User: The target is a RES domain-containing protein from Corynebacterium: MGVEHFVNETEHLTRLRAQLLTGQAPTPLQLLTAWTRSGHPELLMPQERWIDLFNNAHMPTPDQPVNVYRGAHVDEWTYQHYGMSWTTSRQAAVIFARQRHEVRTVLTATAPVGAILVDCEAVYARARAQGLRLSTAEPEVIVDPLLITDVRQVPERSRTDRLGIESIINRRRIL
The starting design is a 75-residue minibinder: MPPSPRLSPEQRAELRQHVERALERFMSRYGASPELLAAYREVDAILRSNRDGDVAALIAALDRLFREVNRVSAR

This is the structural model for those sequences.
Amino acid sequence: MGVEHFVNETEHLTRLRAQLLTGQAPTPLQLLTAWTRSGHPELLMPQERWIDLFNNAHMPTPDQPVNVYRGAHVDEWTYQHYGMSWTTSRQAAVIFARQRHEVRTVLTATAPVGAILVDCEAVYARARAQGLRLSTAEPEVIVDPLLITDVRQVPERSRTDRLGIESIINRRRIL
Amino acid sequence: MPPSPRLSPEQRAELRQHVERALERFMSRYGASPELLAAYREVDAILRSNRDGDVAALIAALDRLFREVNRVSAR
Repeated sequence: MGVEHFVNETEHLTRLRAQLLTGQAPTPLQLLTAWTRSGHPELLMPQERWIDLFNNAHMPTPDQPVNVYRGAHVDEWTYQHYGMSWTTSRQAAVIFARQRHEVRTVLTATAPVGAILVDCEAVYARARAQGLRLSTAEPEVIVDPLLITDVRQVPERSRTDRLGIESIINRRRIL
Repeated sequence: MPPSPRLSPEQRAELRQHVERALERFMSRYGASPELLAAYREVDAILRSNRDGDVAALIAALDRLFREVNRVSAR
């Protein structure tokens, strides 16, 4: 969990950067791994570059509209400038928003066909079928935020979630 | 067969501007550390070079920056 985990996390980013600089196309799994392991992929390149990479990588995407949720920094709502990591699980978004020390809110939208760039579970399902280790089971989708227009705040319902117990259980999930 | 990676002066300027903006937003949300600022200054110095810099050095500096970003946000 210590140094080895930290080194492995950044190795995926440096490999991706080297691939891009040499004109090599990353595989869907390489691209998604760099995204999920980075913590802050926006520092590597801007959203439009990530959108281009995902569009060109033939990522699996849904063929119908999907309801999506995000535990977002409150200023994303205030300025209507949203991040790209969303989930199909309202509960996961609520838990994520509550685990952080920053001021966060839960956002929801219906993502039309074409707005979801990656169905992350589908990429992981293919890797699992090939025998790879997969510790993450979150139903993440990667979204082009410019293609969603009906973003709404989800009302706070912390008491209805038994959030203390649910938050603890879900925080134990690891990559 | 593959050529040595190179960034044009325009690409370096774009990357420098992007890193600066993205890090400013990050620090407004998560704070900073002396180690994070030192890593940023190293990246910035490489990107301000008047000559095409060694891409390997840039990748190594970006790697250190990403590590420090992750440390700050995990606090």
How does it sit?

Model: All structures and binding effects here are computed predictions, not measurements. The binder uses its first and third helices. Its Ala22, Leu23, Phe66 and Val69 gather around target Leu43, while its Phe26, Tyr30 and Ser73 meet target His40. Binder Ile59 and Asp63 lie along the target helix running from Thr10 to Thr22.

User: Would the L23M variant bind more weakly than the starting design, or more strongly?

Model: More weakly, by the prediction. Leu23, in the binder's first helix, packs against target Leu43, and with methionine no reliable binding pose emerges. A branched leucine may fit this spot better than a longer, flexible chain.

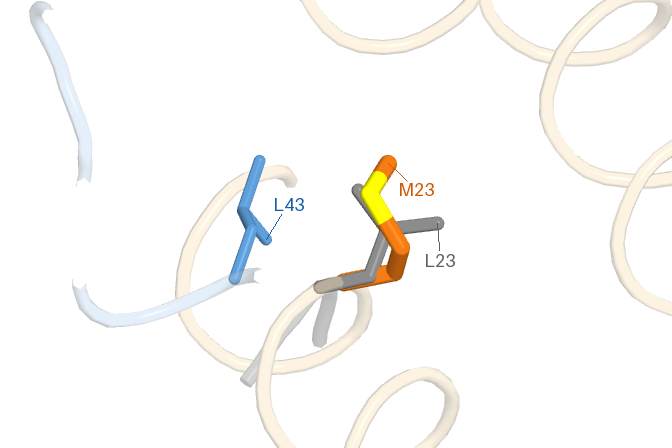
L23M beside target Leu43, with the old side chain gray, the new one orange and the target blue. These views use one predicted model apiece and draw its polar contacts as dashes; the text follows the consensus of the predictions, so the two can differ.

User: Do L15E, E20K and N70E together do anything to binding?

Model: Yes, they are predicted to weaken it. In the binder, Leu15 grazes target Arg17 and Leu44, Glu20 has no steady partner, and Asn70 rests on target Phe6. The variant has no dependable pose, so I can't separate the effects of these charge changes.

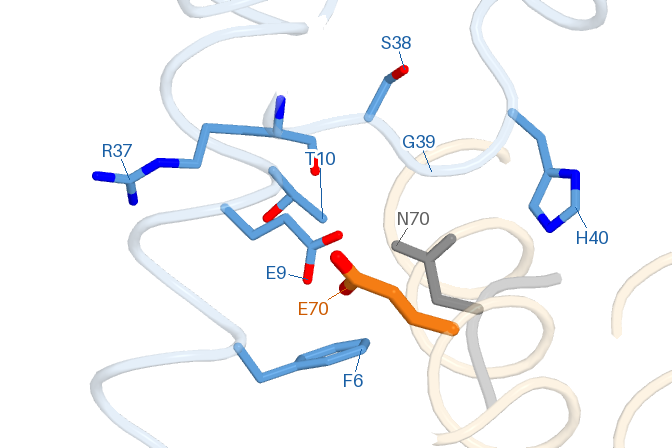
N70E, laid onto the earlier design's pose, near target Phe6, Thr10 and Ser38.

User: Is the variant with L15G, L62I and D63E a stronger binder?

Model: No, it is predicted to be far weaker, and its placement is uncertain. Binder Asp63 originally hydrogen-bonds to target Thr10, while binder Leu15 and Leu62 brush target Arg17. Glutamate could overshoot that bond, glycine could loosen the first helix, and isoleucine could crowd the third.

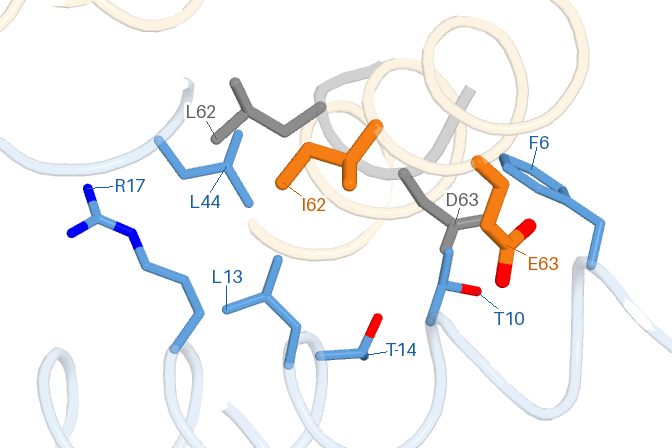
D63E and L62I near target Thr10, Thr14, Arg17 and Leu44.

User: Is combining L7K, Y30A and F66I bad news for binding?

Model: Yes, predicted binding suffers badly, with no convincing pose. Binder Leu7 normally covers target Leu21, binder Tyr30 meets target His40 and Glu102, and binder Phe66 sits against target Leu13, Leu43 and Leu44. The mutations disturb separate packing sites, so none can be singled out.

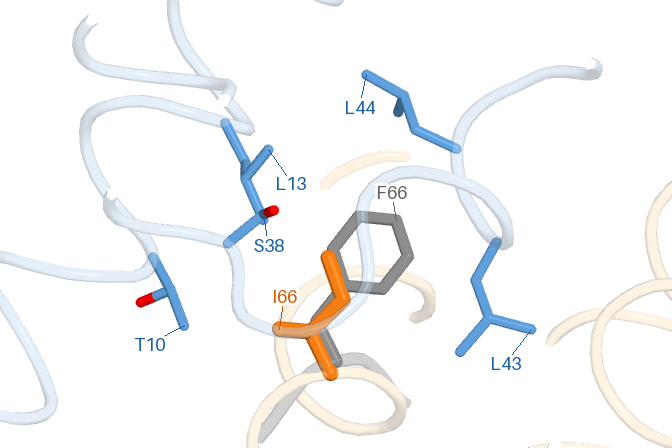
F66I, laid onto the earlier design's pose, near target Leu13, Leu43 and Leu44.

User: Does F66L reduce the binder's hold on the target?

Model: No, the modelled hold becomes far firmer, making this the best design so far. Leu66, in the binder's third helix, keeps the ring's contacts with target Leu13, Leu43 and Leu44 and adds Thr10. Binder His18 and Leu62 now pack against target Leu44, and His18 gains a hydrogen bond to the backbone of target Leu43, although binder Ile59 leaves target Leu21. The smaller side chain probably lets both helices settle closer to this hydrophobic patch.

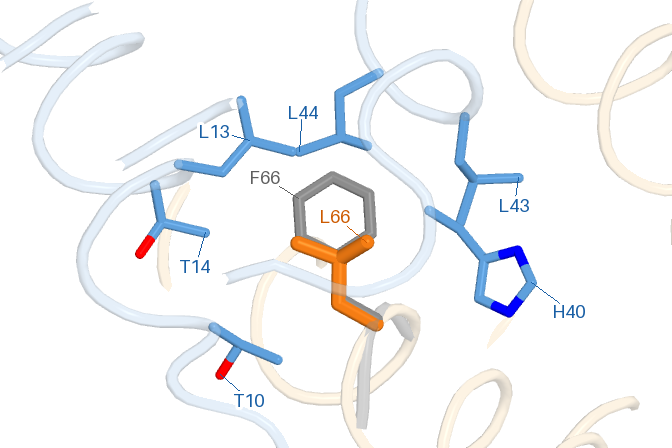
F66L among target Thr10, Leu13, Leu43 and Leu44.

User: With Leu66 kept, would adding N70E make binding weaker or stronger?

Model: Much weaker, most likely. Binder Asn70 now touches target Asn8 and hydrogen-bonds to the backbone of target Ser38, whereas the glutamate variant finds no reliable pose. Asparagine's amide can donate a hydrogen bond. Charged glutamate cannot, and it is longer, which may explain the loss.

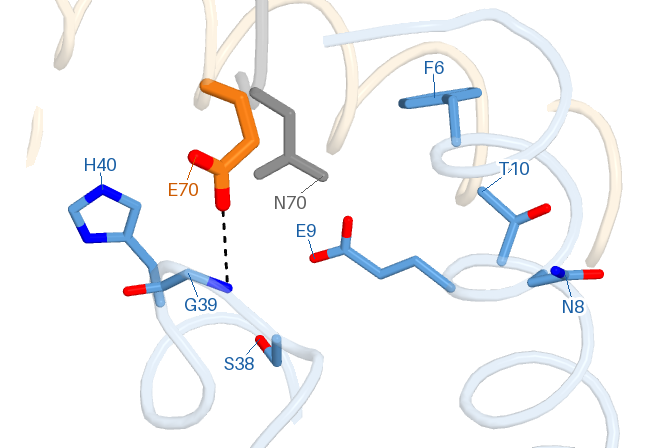
N70E near target Phe6, Asn8 and Ser38.

User: Does Q17A do anything to binding?

Model: Not really, it is predicted to be neutral. Neither glutamine nor alanine at this position in the binder's first helix makes steady contact with the target. The mutation isn't carried forward.

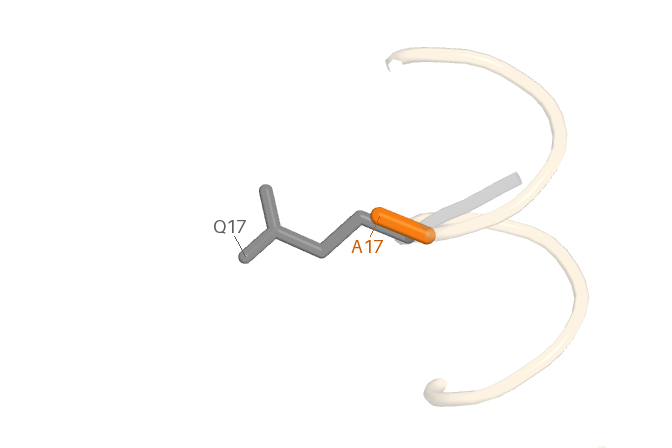
Q17A, with no target residue close enough to draw.

User: Do H18D, R67Y and R71Y give a stronger binder than the best design so far?

Model: No, a far weaker one is predicted, without a trustworthy pose. Binder His18 hydrogen-bonds to the backbone of target Glu42 and Leu43 and packs on Leu44, Met45 and Pro46. Binder Arg67 touches target Thr10, while binder Arg71 has no steady contact. Aspartate would sacrifice histidine's ring and its ability to donate hydrogen bonds, but the tyrosines could also contribute.

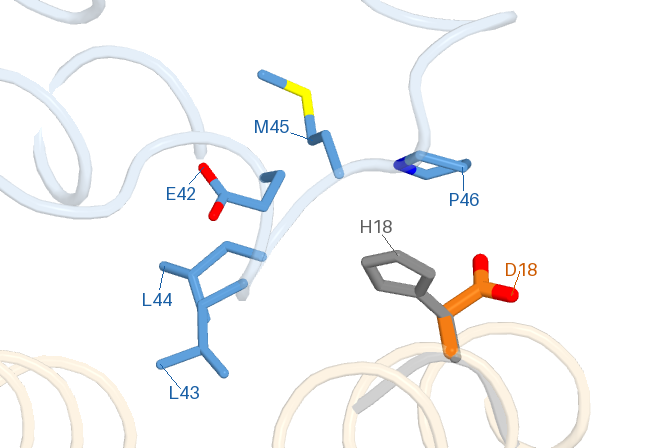
H18D, laid onto the earlier design's pose, beside target Glu42 through Pro46.

User: Are H18N, A22S and S73L bad news together?

Model: Yes, computed binding drops sharply and the pose becomes uncertain. Asparagine can donate hydrogen bonds but lacks the ring of binder His18. Serine puts a polar group where binder Ala22 meets target Leu43, and leucine removes the hydroxyl of binder Ser73, which hydrogen-bonds to target His40. Any of these might matter.

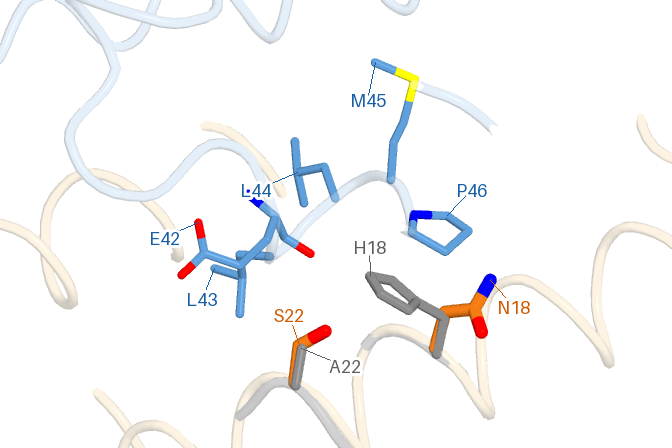
H18N and A22S, laid onto the earlier design's pose, beside target Glu42 through Pro46.

User: Does D63Y loosen the binder's hold?

Model: Yes, the predicted hold is greatly reduced. Binder Asp63 hydrogen-bonds to target Thr10 and packs on Thr14, and with tyrosine no clear pose forms. A short polar side chain seems to suit these threonines, while a large ring may not fit.

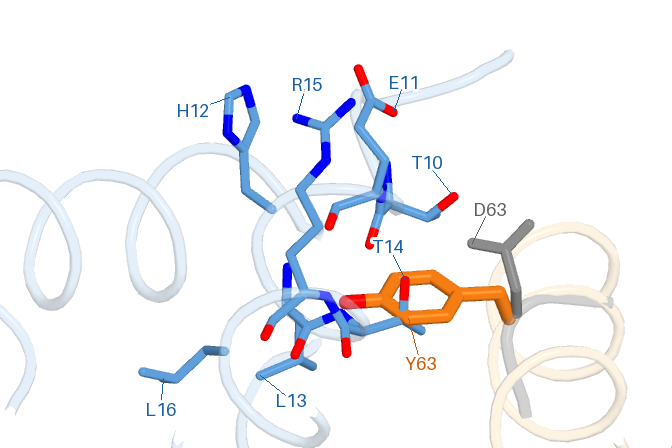
D63Y, laid onto the earlier design's pose, near target Thr10 and Thr14.

User: Would P5L, L15E and A74S together bind more weakly or more strongly?

Model: More strongly, the prediction says, so this becomes the best design so far. Binder Glu15 forms a salt bridge with target Arg17, which leucine only grazed. In the binder's opening loop, Leu5 packs on target Leu21, whereas proline met Thr22. Binder position 74 still has no steady partner.

Binder Val55 gains target Ala18, but binder His18 loses target Leu44, binder Leu66 loses target Leu43, and binder Asn70 loses its bond to target Ser38. The salt bridge is a plausible source of the gain, though L15E is not isolated and also appears in an earlier, unfavorable combination.

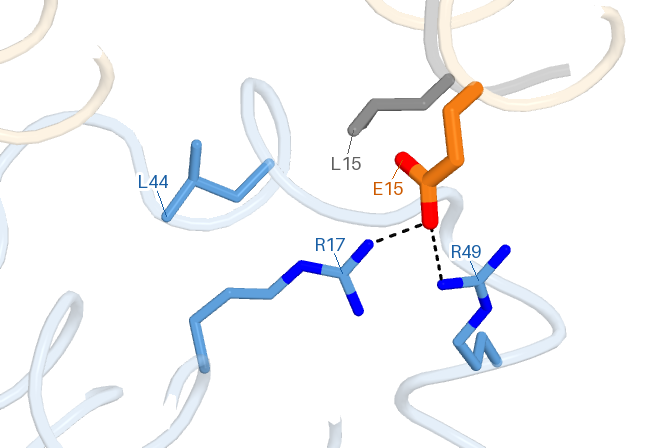
L15E near target Arg17, Leu44 and Arg49.

User: On top of those mutations, does I59V do anything?

Model: Not really, predicted binding is about the same, so Ile59 stays. In the binder's third helix, isoleucine packs on target Arg17 and Ala18, while valine packs on Thr14 and Ala18. Either branched hydrophobic side chain appears adequate.

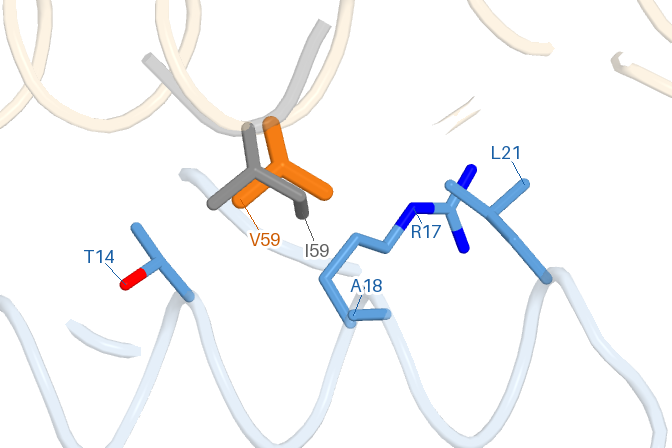
I59V facing target Thr14, Arg17, Ala18 and Leu21.

User: Is the variant with L23M, A32S and I59V a stronger binder?

Model: No, it is modelled as weaker. Binder Met23 only skims target Leu43, where leucine packs properly. Binder loop position 32 makes no steady contact either way, and binder Val59 again trades target Arg17 for Thr14. Binder Leu66 regains target Leu43, while binder Val55 loses target Ala18. Since I59V alone is neutral and L23M alone is unfavorable in the starting design, methionine is the likeliest cause.

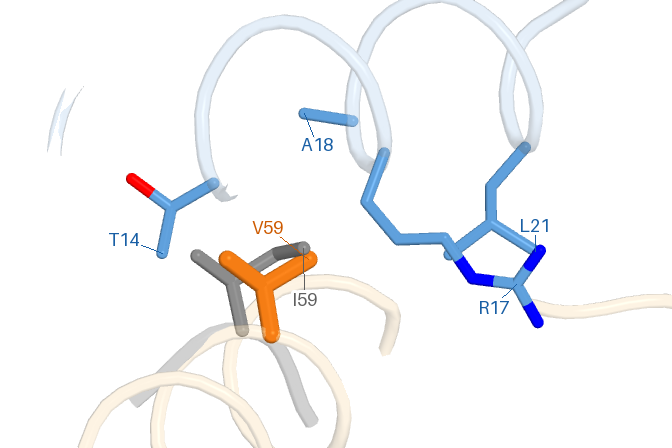
I59V near target Thr14, Arg17 and Ala18.

User: Is combining V19L, I59V and V69A bad news?

Model: No, good news: predicted binding rises, and this is now the best design so far. Binder Leu19 just reaches target Leu43, where valine had no steady contact. Binder Ala69 only brushes target His40 and Leu43, which valine packed against, and binder Val59 shifts as before.

Binder Leu62 now packs on target Arg17, binder Leu66 reaches target His40, and binder Asn70 gives up target Asn8 while recovering its bond to Ser38. Redistributing bulk around the target's Leu43 may improve the fit, but no mutation earns the credit alone.

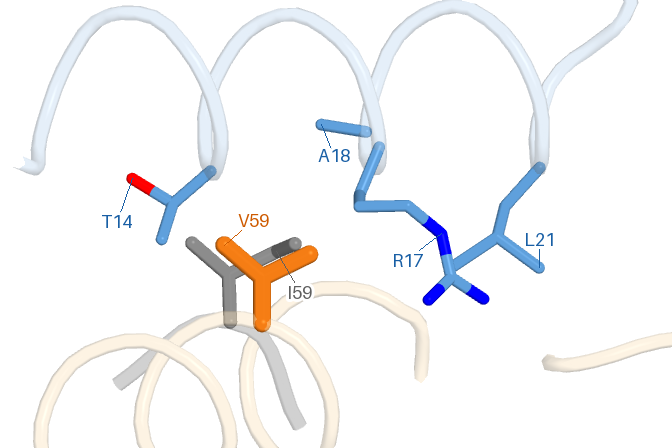
I59V alongside target Thr14, Ala18 and Leu21.

User: With those mutations kept, does N70E reduce the hold?

Model: Yes, the predicted hold is much weaker, so Asn70 stays. Glutamate rests on target Phe6 and gives up the hydrogen bond to the Ser38 backbone. Binder Leu23 also loses target Leu43, binder Arg29 loses a salt bridge with target Asp75, and binder Tyr30 loses a hydrogen bond to target Arg104. These distant losses suggest the whole binder shifts.

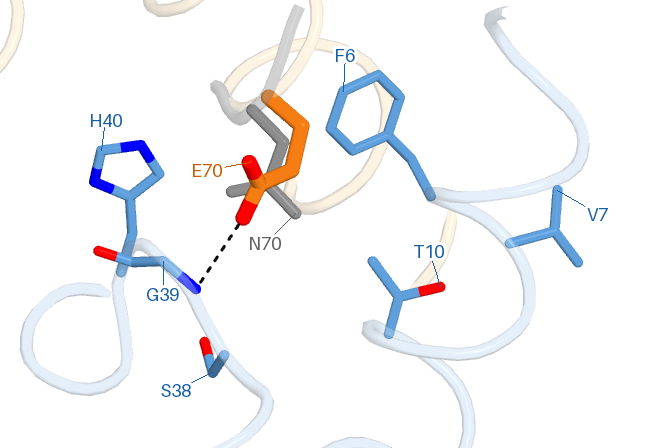
N70E near target Phe6, Ser38 and His40.

User: Which design is best overall?

Model: The one carrying P5L, L15E, V19L, I59V, F66L, V69A and A74S: MPPSLRLSPEQRAEERQHLERALERFMSRYGASPELLAAYREVDAILRSNRDGDVAALVAALDRLLREANRVSSR
It is predicted to bind far better than the starting design, with a confidently modelled interface.

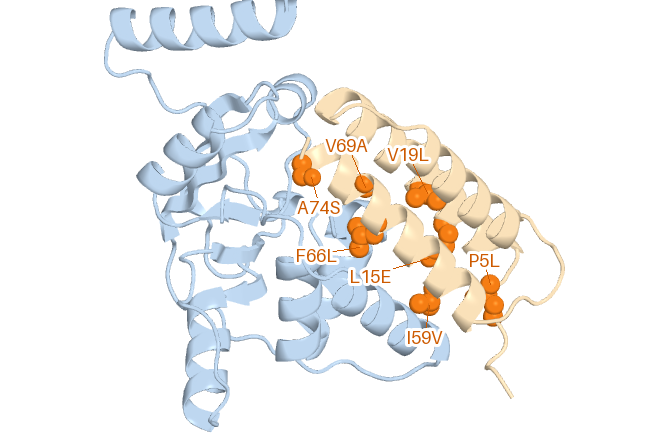
The final complex, with the target pale blue, the binder pale orange and side chains that differ from the start as orange spheres.

User: What does this target want from a binder?

Model: The predictions favor moderately sized hydrophobic side chains around the target's Leu13, Leu43 and Leu44, especially leucines at binder positions 66 and 23. Isoleucine or valine serves at binder position 59, and binder Leu5 and Leu7 cover target Leu21.

Around that core, they favor short polar residues: binder Asp63 for target Thr10, and binder Asn70 for the target's Ser38 backbone. The best design also pairs binder His18 with the backbone of target Glu42 and Leu43, binder Glu15 with target Arg17 and Arg49, binder Arg29 with target Asp75, and binder Phe26, Tyr30 and Ser73 with target His40, though none of these is tested alone.

They disfavor phenylalanine at binder position 66, methionine at 23, tyrosine at 63 and glutamate at 70.